The starting design is a 117-residue nanobody directed at a bacterial large polyvalent protein-associated domain-containing protein. All structures and binding outcomes described here are computed, and none comes from an experiment.

Target sequence: MDEIFHKTFTFAKQLAKGFYFGVWAKSPPQCPAFGGEVVHITREGWEHIIDDTARTRNDVLGRLFTLERAKKLLEEAAAFQDHRERTDLPQKVEYWMFEAVVAEVKIRVVVRSIAGGQKHFLSVVKKGTIEKELV

Starting nanobody: QVQLAESGGGLVQPGGSLRLSCSASGGLAGFIIVGWYRQAPGKQRELVASIINLISPVTNYADSVKGRFTISRDNVEKRVYLEMNNLKPEDTAVYYCNAVDSNGRYWGQGTQVTVSS

Here is the predicted structure of the unmutated complex.
């Protein structure tokens, strides 16, 4: 029934995990929007993306599909589009939101810092695609 | 709403070749997985070939078509192709394009491939 999709999903997740921990986490981006400060690629960011208690498998795939785009965005972005602080928590928590088109796909990336600590990648989500205009 | 369109089916002799093409109404840029399935009369639909478009395209083939069929994606023309070589009567089926994005899975209406003397 969905056996082919399940196998494909599992394989896609394995490929993405290899990139996330084997490539991206070992060469994390020096983000221009933060003056070249490193944005760390952590296990928490991975777990947030693959959290299937809150996400459908298609949603997880969409996020995994955009991981390499998120890397490119954080390496090149000169500015973030929003910055928010949670003041209702025991520790200061800050979020920076980036939104850009990368390789024909619009994505949103969120970076977080806790208690003024190191910034880390928290999430990526696909927001849309750039389609060929018809004549 | 995503609409997929297949083309390139037809009648061909055993040992012949066909090239199937698939396009999407909004282009292919947002699809994580694009592939081809086939269904012969009285049989279940089966995977023929797929491209998983993550870091680098990764292709996957049914054992029965390995070495004979090639799936490819053309980002300029925004199409996915299935090159079918050394066709056999057992390849006779309706061939369907399939695409997967963050919202769902989508199917074309199918194109008939008939391999017969």
């Amino acid at each position: 029934m969905d056996e082919i999709f399940h196998k494909t999903f599992t394989f896609a997740k394995q490929l993405a995990k290899g990139f996330y921990f084997g490539v991206w986490a070992k060469s994390p981006p020096q983000c221009p929007a933060f003056g070249g400060e490193v944005v760390h690629i952590t296990r928490e960011g991975w777990e947030h993306i693959i959290d299937d208690t809150a996400r459908t498998r298609n949603d997880v795939l969409g996020r995994l599909f955009t991981l390499e785009r998120a890397k490119k965005l954080l390496e090149e972005a000169a500015a973030f589009q929003d910055h928010r602080e949670r003041t209702d928590l025991p520790q200061k928590v800050e979020y920076w939101m980036f939104e850009a088109v990368v390789a024909e796909v619009k994505i949103r990336v969120v970076v977080r810092s806790i208690a003024g600590g190191q910034k880390h990648f928290l999430s990526v989500v696909k927001k849309g695609t750039i389609e060929k205009e018809l004549v | 709403q995503v609409q997929l369109a297949e083309s390139g089916g037809g009648l061909v002799q055993p040992g012949g070749s066909l090239r199937l093409s698939c396009s999407a109404s909004g282009g292919l840029a947002g699809f994580i997985i694009v592939g081809w399935y086939r269904q012969a009369p009285g049989k279940q639909r089966e995977l023929v070939a797929s491209i998983i478009n993550l870091i680098s395209p990764v292709t996957n083939y049914a054992d029965s078509v390995k070495g004979r069929f090639t799936i490819s994606r053309d980002n300029v023309e925004k199409r996915v192709y299935l090159e079918m070589n050394n066709l056999k009567p057992e390849d006779t089926a309706v061939y369907y394009c399939n695409a997967v994005d963050s919202n769902g899975r989508y199917w074309g209406q199918g194109t008939q491939v008939t391999v017969s003397s």

Numbering runs sequentially along each chain and follows no antibody scheme. The nanobody sits on a largely helical surface. Ile32 and Ile33 of CDR1 and residues 52 to 55 of CDR2 cover a hydrophobic patch that includes the target's Thr8, Phe11, Leu61 and Phe65. The CDR3 backbone hydrogen-bonds to target Asn58, and the backbone of nanobody Gly30 to target Lys126. Each variant is compared with the template, the best design up to that point.

## Ser102 to Leu

Mutating Ser102 to Leu in CDR3 is expected to reduce affinity sharply. The serine lies just within reach of the target's Asn58, Asp59, Gly62 and Lys126, and with leucine no reliable binding pose emerges. This mostly polar corner may have too little room for a branched hydrocarbon.

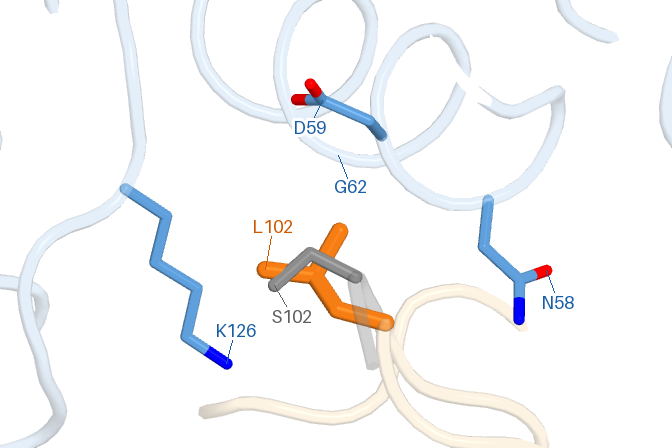
Ser102 to Leu beside target Asn58, Asp59, Gly62 and Lys126, with the old side chain in gray, the new one in orange and the target in blue. Throughout, dashed lines are the polar contacts of just the one model drawn; a bond that most other predictions lack is treated as absent in the text.

## Arg105 to Asn

Arg105 to Asn, also in CDR3, is predicted to be beneficial and enters the template. Arginine forms a salt bridge with target Asp2 and rests against Phe5. Asparagine gives up the bridge, keeps the Phe5 contact and hydrogen-bonds to target Asn58. A short amide anchoring the loop may be worth more than a flexible ion pair, even though a few hydrophobic contacts are lost elsewhere.

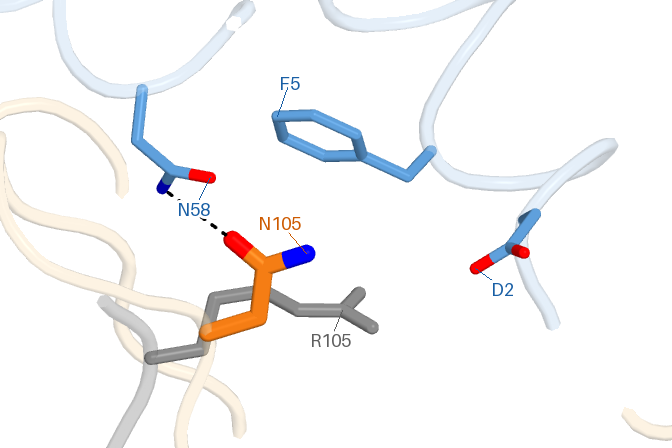
Arg105 to Asn with target Asp2, Phe5 and Asn58.

## Ser56 to Asn

Changing Ser56 to Asn in CDR2 is predicted to be neutral. Neither side chain makes lasting contact with the target in this pose, and the template keeps serine.

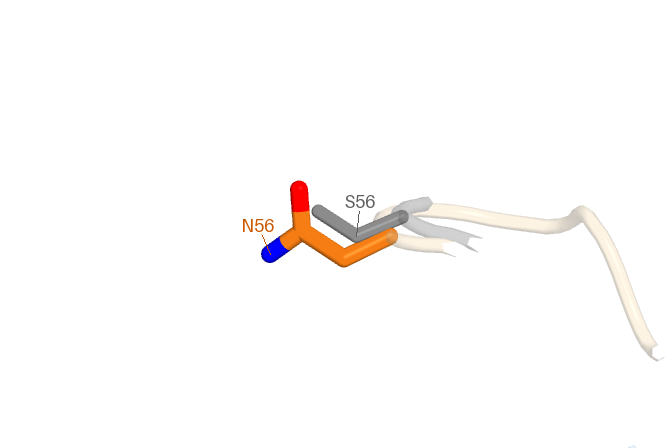
Ser56 to Asn, with no target residue near enough to draw.

## Ile52 to Pro

With Ile52 to Pro in CDR2, predicted binding is stronger, and proline is carried forward. Isoleucine touches the target's Phe11, Ala12 and Leu15, whereas proline lies against Phe65, and the pose shifts. The nanobody's Ile33 now reaches target Phe11, while its Leu54 and Ile55 lose some hydrophobic contacts. Proline restricts the backbone, so the gain may come from a loop shape that seats the nanobody better.

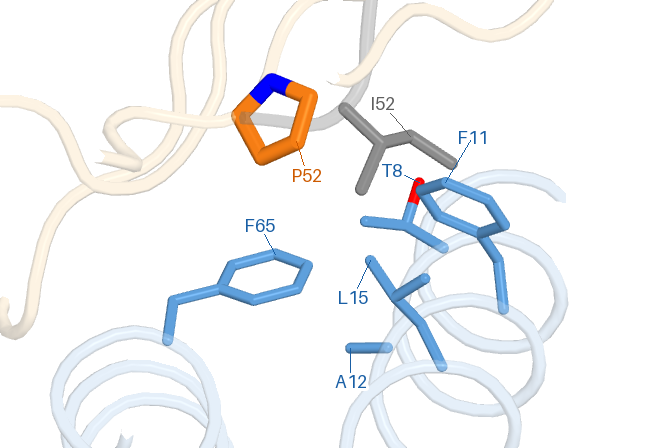
Ile52 to Pro among target Thr8, Phe11, Ala12, Leu15 and Phe65.

## Ser56 to Asn with Pro52 in place

On the new template, Ser56 to Asn is expected to reduce affinity. Serine now hydrogen-bonds to target Glu68 through both backbone and side chain. Asparagine makes both bonds too, but the nanobody's Ile33 loses target Phe11. The larger residue may keep its bonds only by nudging the interface, a cost that did not arise when this position had no partner.

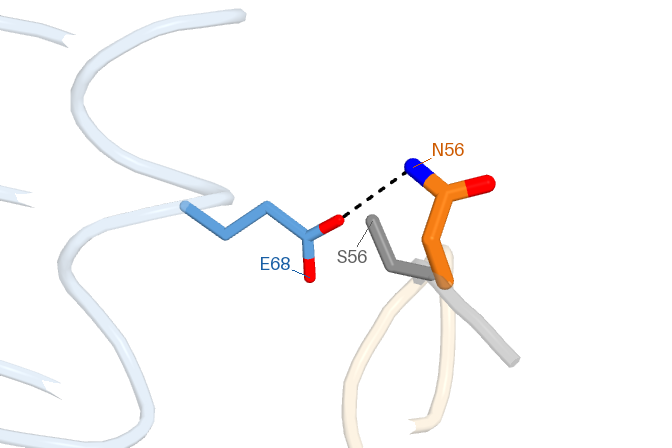
Ser56 to Asn next to target Glu68.

## Ser56 to Tyr

The Ser56 to Tyr variant is predicted to bind more weakly. Tyrosine keeps the backbone bond to target Glu68 but loses the side-chain bond, and new contacts elsewhere do not compensate. Taken with asparagine, this suggests that a small hydroxyl fits the carboxylate best, so serine stays.

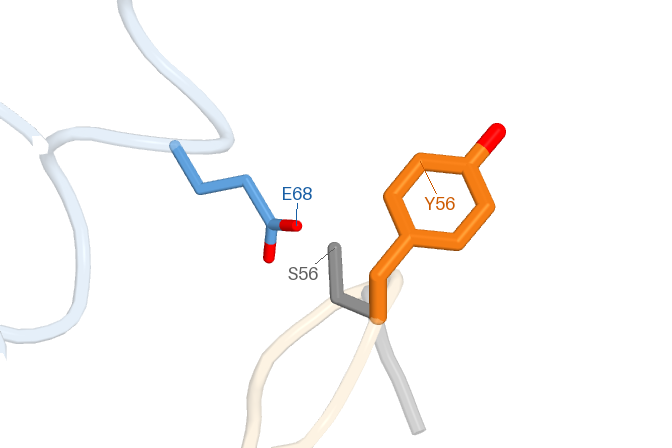
Ser56 to Tyr next to target Glu68.

## Asp101 to Tyr

Asp101 to Tyr in CDR3 is expected to enhance affinity and joins the template. Both residues bond to target Asn58 through the backbone, so direct contacts do not explain the gain. Elsewhere, the nanobody's Pro52 and Val58 pick up target Phe11, and its Asn98 picks up Phe5. The ring may help indirectly by supporting the loop.

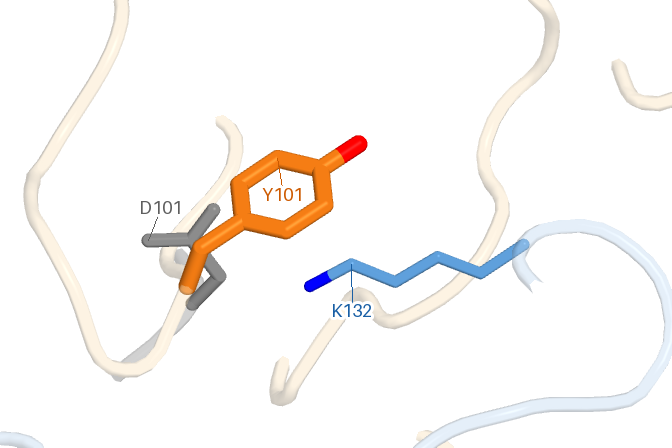
Asp101 to Tyr near target Lys132.

## Pro52 to Ile

Reverting Pro52 to Ile is predicted to be strongly deleterious. Proline by now touches both Phe11 and Phe65 of the target, while isoleucine reaches only Phe65. The nanobody's Ile33 also loses target Thr8 and Phe11. This supports the idea that proline helps position the neighboring residues.

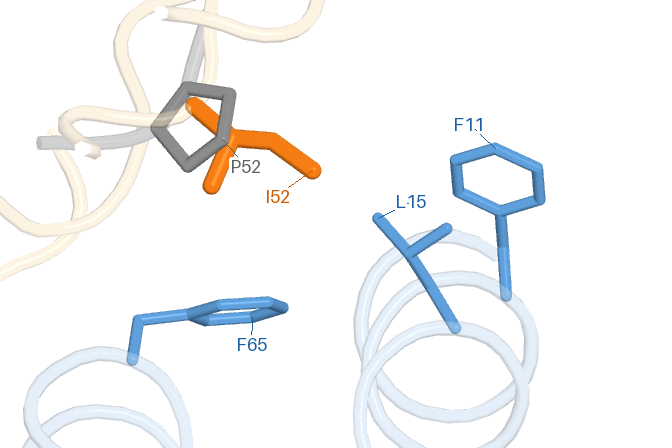
Pro52 to Ile with target Phe11, Leu15 and Phe65.

## Leu54 to Ile

Leu54 to Ile in CDR2 leaves predicted binding about the same, and leucine is retained. Leucine contacts the target's Phe65 and Glu68, isoleucine only Phe65. Either shape appears adequate to cover the aromatic ring.

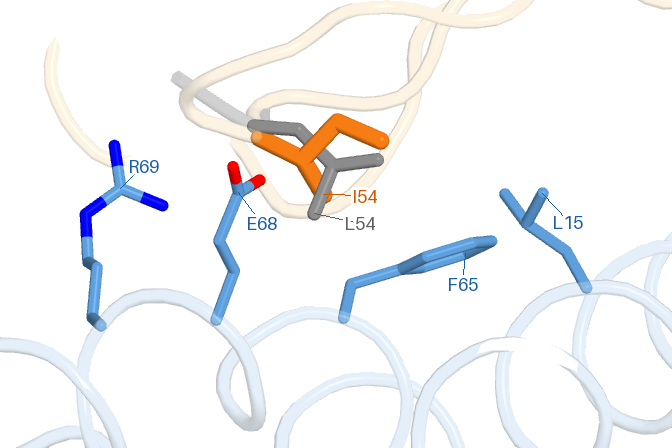
Leu54 to Ile with target Leu15, Phe65, Glu68 and Arg69.

## Ala29 to Phe

For Ala29 to Phe in CDR1, predicted binding is much weaker. Alanine only grazes the target's Thr129 and Glu131, and the variant has no dependable pose. A large ring may crowd this polar edge or disturb the loop.

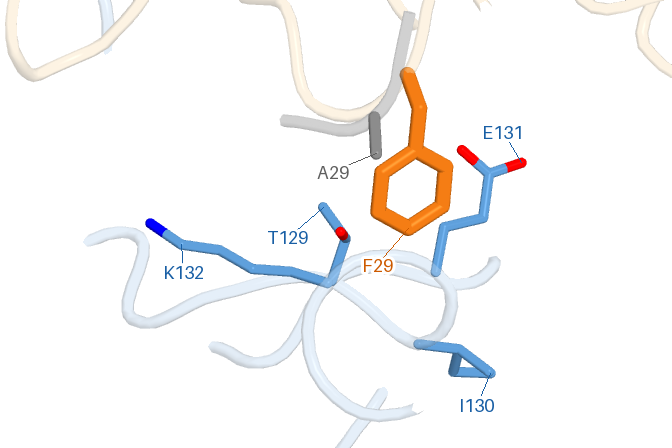
Ala29 to Phe, overlaid on the template's pose, near target Thr129, Ile130, Glu131 and Lys132.

## Ile33 to Met

The Ile33 to Met variant in CDR1 is predicted to bind far more weakly. Isoleucine spans the target's Thr8, Phe11 and Phe65. Methionine misses Phe11, and the nanobody's Pro52 loses it as well. Both side chains are hydrophobic, so the compact, branched shape of isoleucine probably matters.

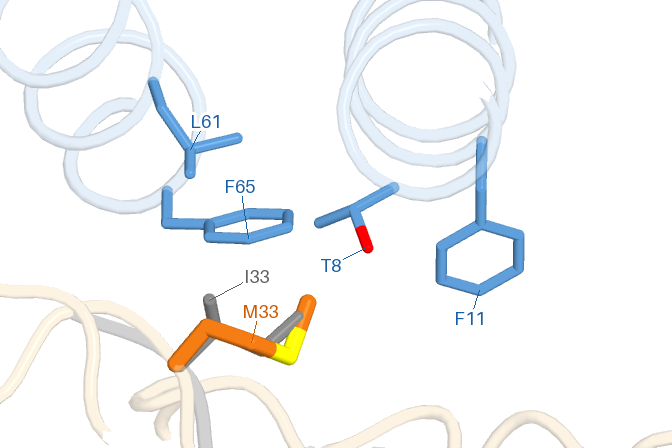
Ile33 to Met among target Thr8, Phe11, Leu61 and Phe65.

## Val100 to Glu

Val100 to Glu in CDR3 is expected to reduce affinity greatly. Valine makes only slight contact with the target's Phe5, Asn58 and Leu61, and glutamate yields no credible pose. A likely cause is the cost of burying an unpaired charge beside two hydrophobic side chains.

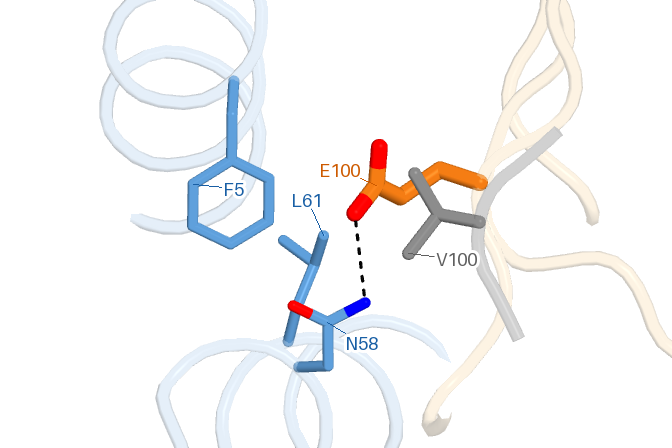
Val100 to Glu facing target Phe5, Asn58 and Leu61.

## Ile55 to Tyr

Ile55 to Tyr in CDR2 is predicted to be highly deleterious. Isoleucine nestles against the target's Glu68, Arg69 and Ala103 and bonds to Glu68 through its backbone. Tyrosine trades Arg69 for Lys72 and loses that bond, while the nanobody's Ile33 parts from target Phe11. The ring seems too large to let the loop sit close.

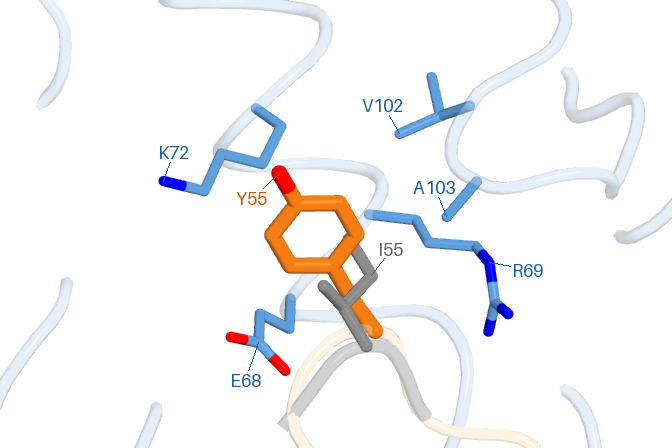
Ile55 to Tyr with target Glu68, Arg69, Lys72, Val102 and Ala103.

## Tyr101 to Ser

Mutating Tyr101 to Ser makes predicted binding far weaker. The backbone bond to target Asn58 survives, but the nanobody's Ile33, Pro52 and Val58 all lose target Phe11. Since serine is also uncharged, tyrosine's advantage over aspartate probably owes more to its bulk or ring than to removal of the charge.

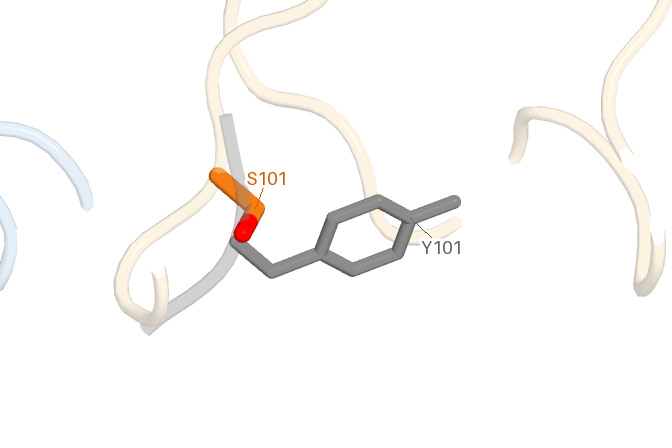
Tyr101 to Ser, with no target residue close enough to show.

## Ile32 to Ser

The Ile32 to Ser variant in CDR1 is predicted to bind more tightly and becomes the template. Isoleucine lies against the target's Leu61, Gly62 and Phe65, while serine instead hydrogen-bonds to Lys126. In CDR3, Val100 now meets target Leu61, Ser102 forms a backbone-to-backbone bond with target Asp59, and Gly104 bonds to target Asn58. The smaller residue may let CDR3 settle closer, outweighing the loss of the Pro52 and Val58 contacts with target Phe11.

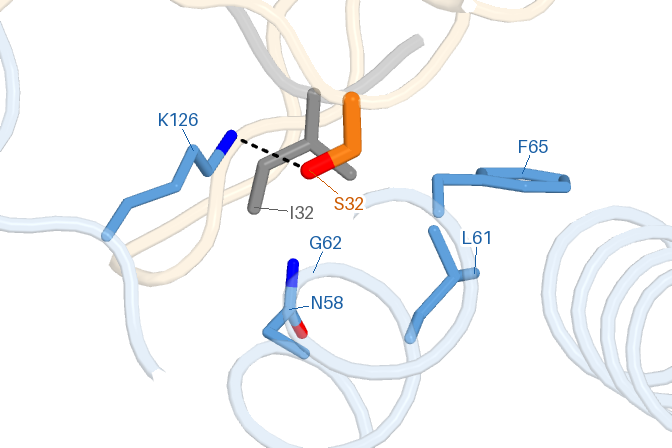
Ile32 to Ser with target Asn58, Leu61, Gly62, Phe65 and Lys126.

## Gly104 to Gln

Gly104 to Gln in CDR3 is expected to reduce affinity severely. Glycine's backbone bonds to target Asn58, and with glutamine the complex cannot be placed with confidence. The loop may need a backbone conformation that glycine adopts most easily, or may lack space for a side chain.

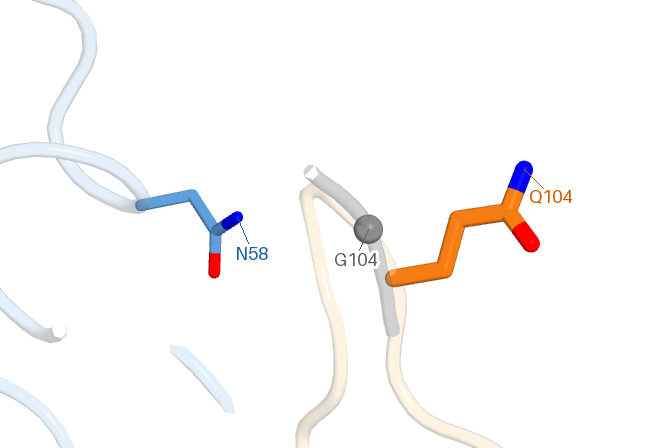
Gly104 to Gln beside target Asn58.

## The resulting design and what the target favors

The best design carries Ile32 to Ser, Ile52 to Pro, Asp101 to Tyr and Arg105 to Asn. Its predicted binding is much stronger than that of the starting nanobody, and its interface is modelled with confidence.

Final sequence: QVQLAESGGGLVQPGGSLRLSCSASGGLAGFSIVGWYRQAPGKQRELVASIPNLISPVTNYADSVKGRFTISRDNVEKRVYLEMNNLKPEDTAVYYCNAVYSNGNYWGQGTQVTVSS

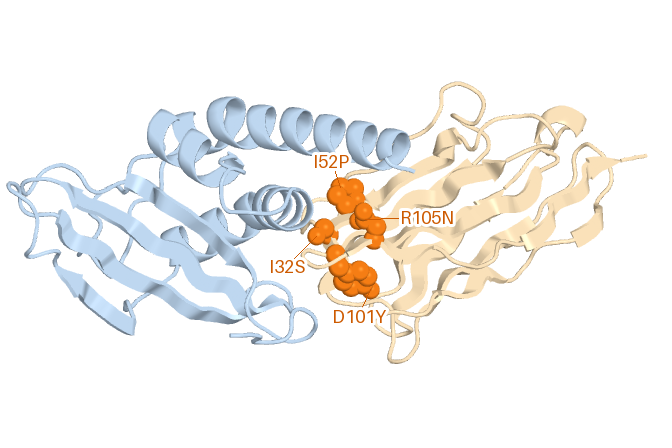
The final complex, with the target in pale blue, the nanobody in pale orange and the side chains that differ from the start as orange spheres.

The predictions favor compact hydrophobic residues over the target's Phe11 and Phe65: Ile at nanobody position 33, Pro at 52 and Leu or Ile at 54. Contact between Ile33 and target Phe11 is lost in several variants with weaker predicted binding, so it appears worth protecting.

Around this core, they favor close hydrogen bonding. The nanobody's Ile55 backbone and Ser56 engage target Glu68, and its Gly30 and Ser32 engage Lys126. CDR3 holds target Asn58 and Asp59 through the backbone of Tyr101, Ser102 and Gly104 and the amide of Asn105, with Tyr preferred to Asp or Ser at 101.

The predictions argue against added bulk at nanobody positions 29, 55, 56, 102 and 104, a flexible methionine at 33 and a negative charge at 100.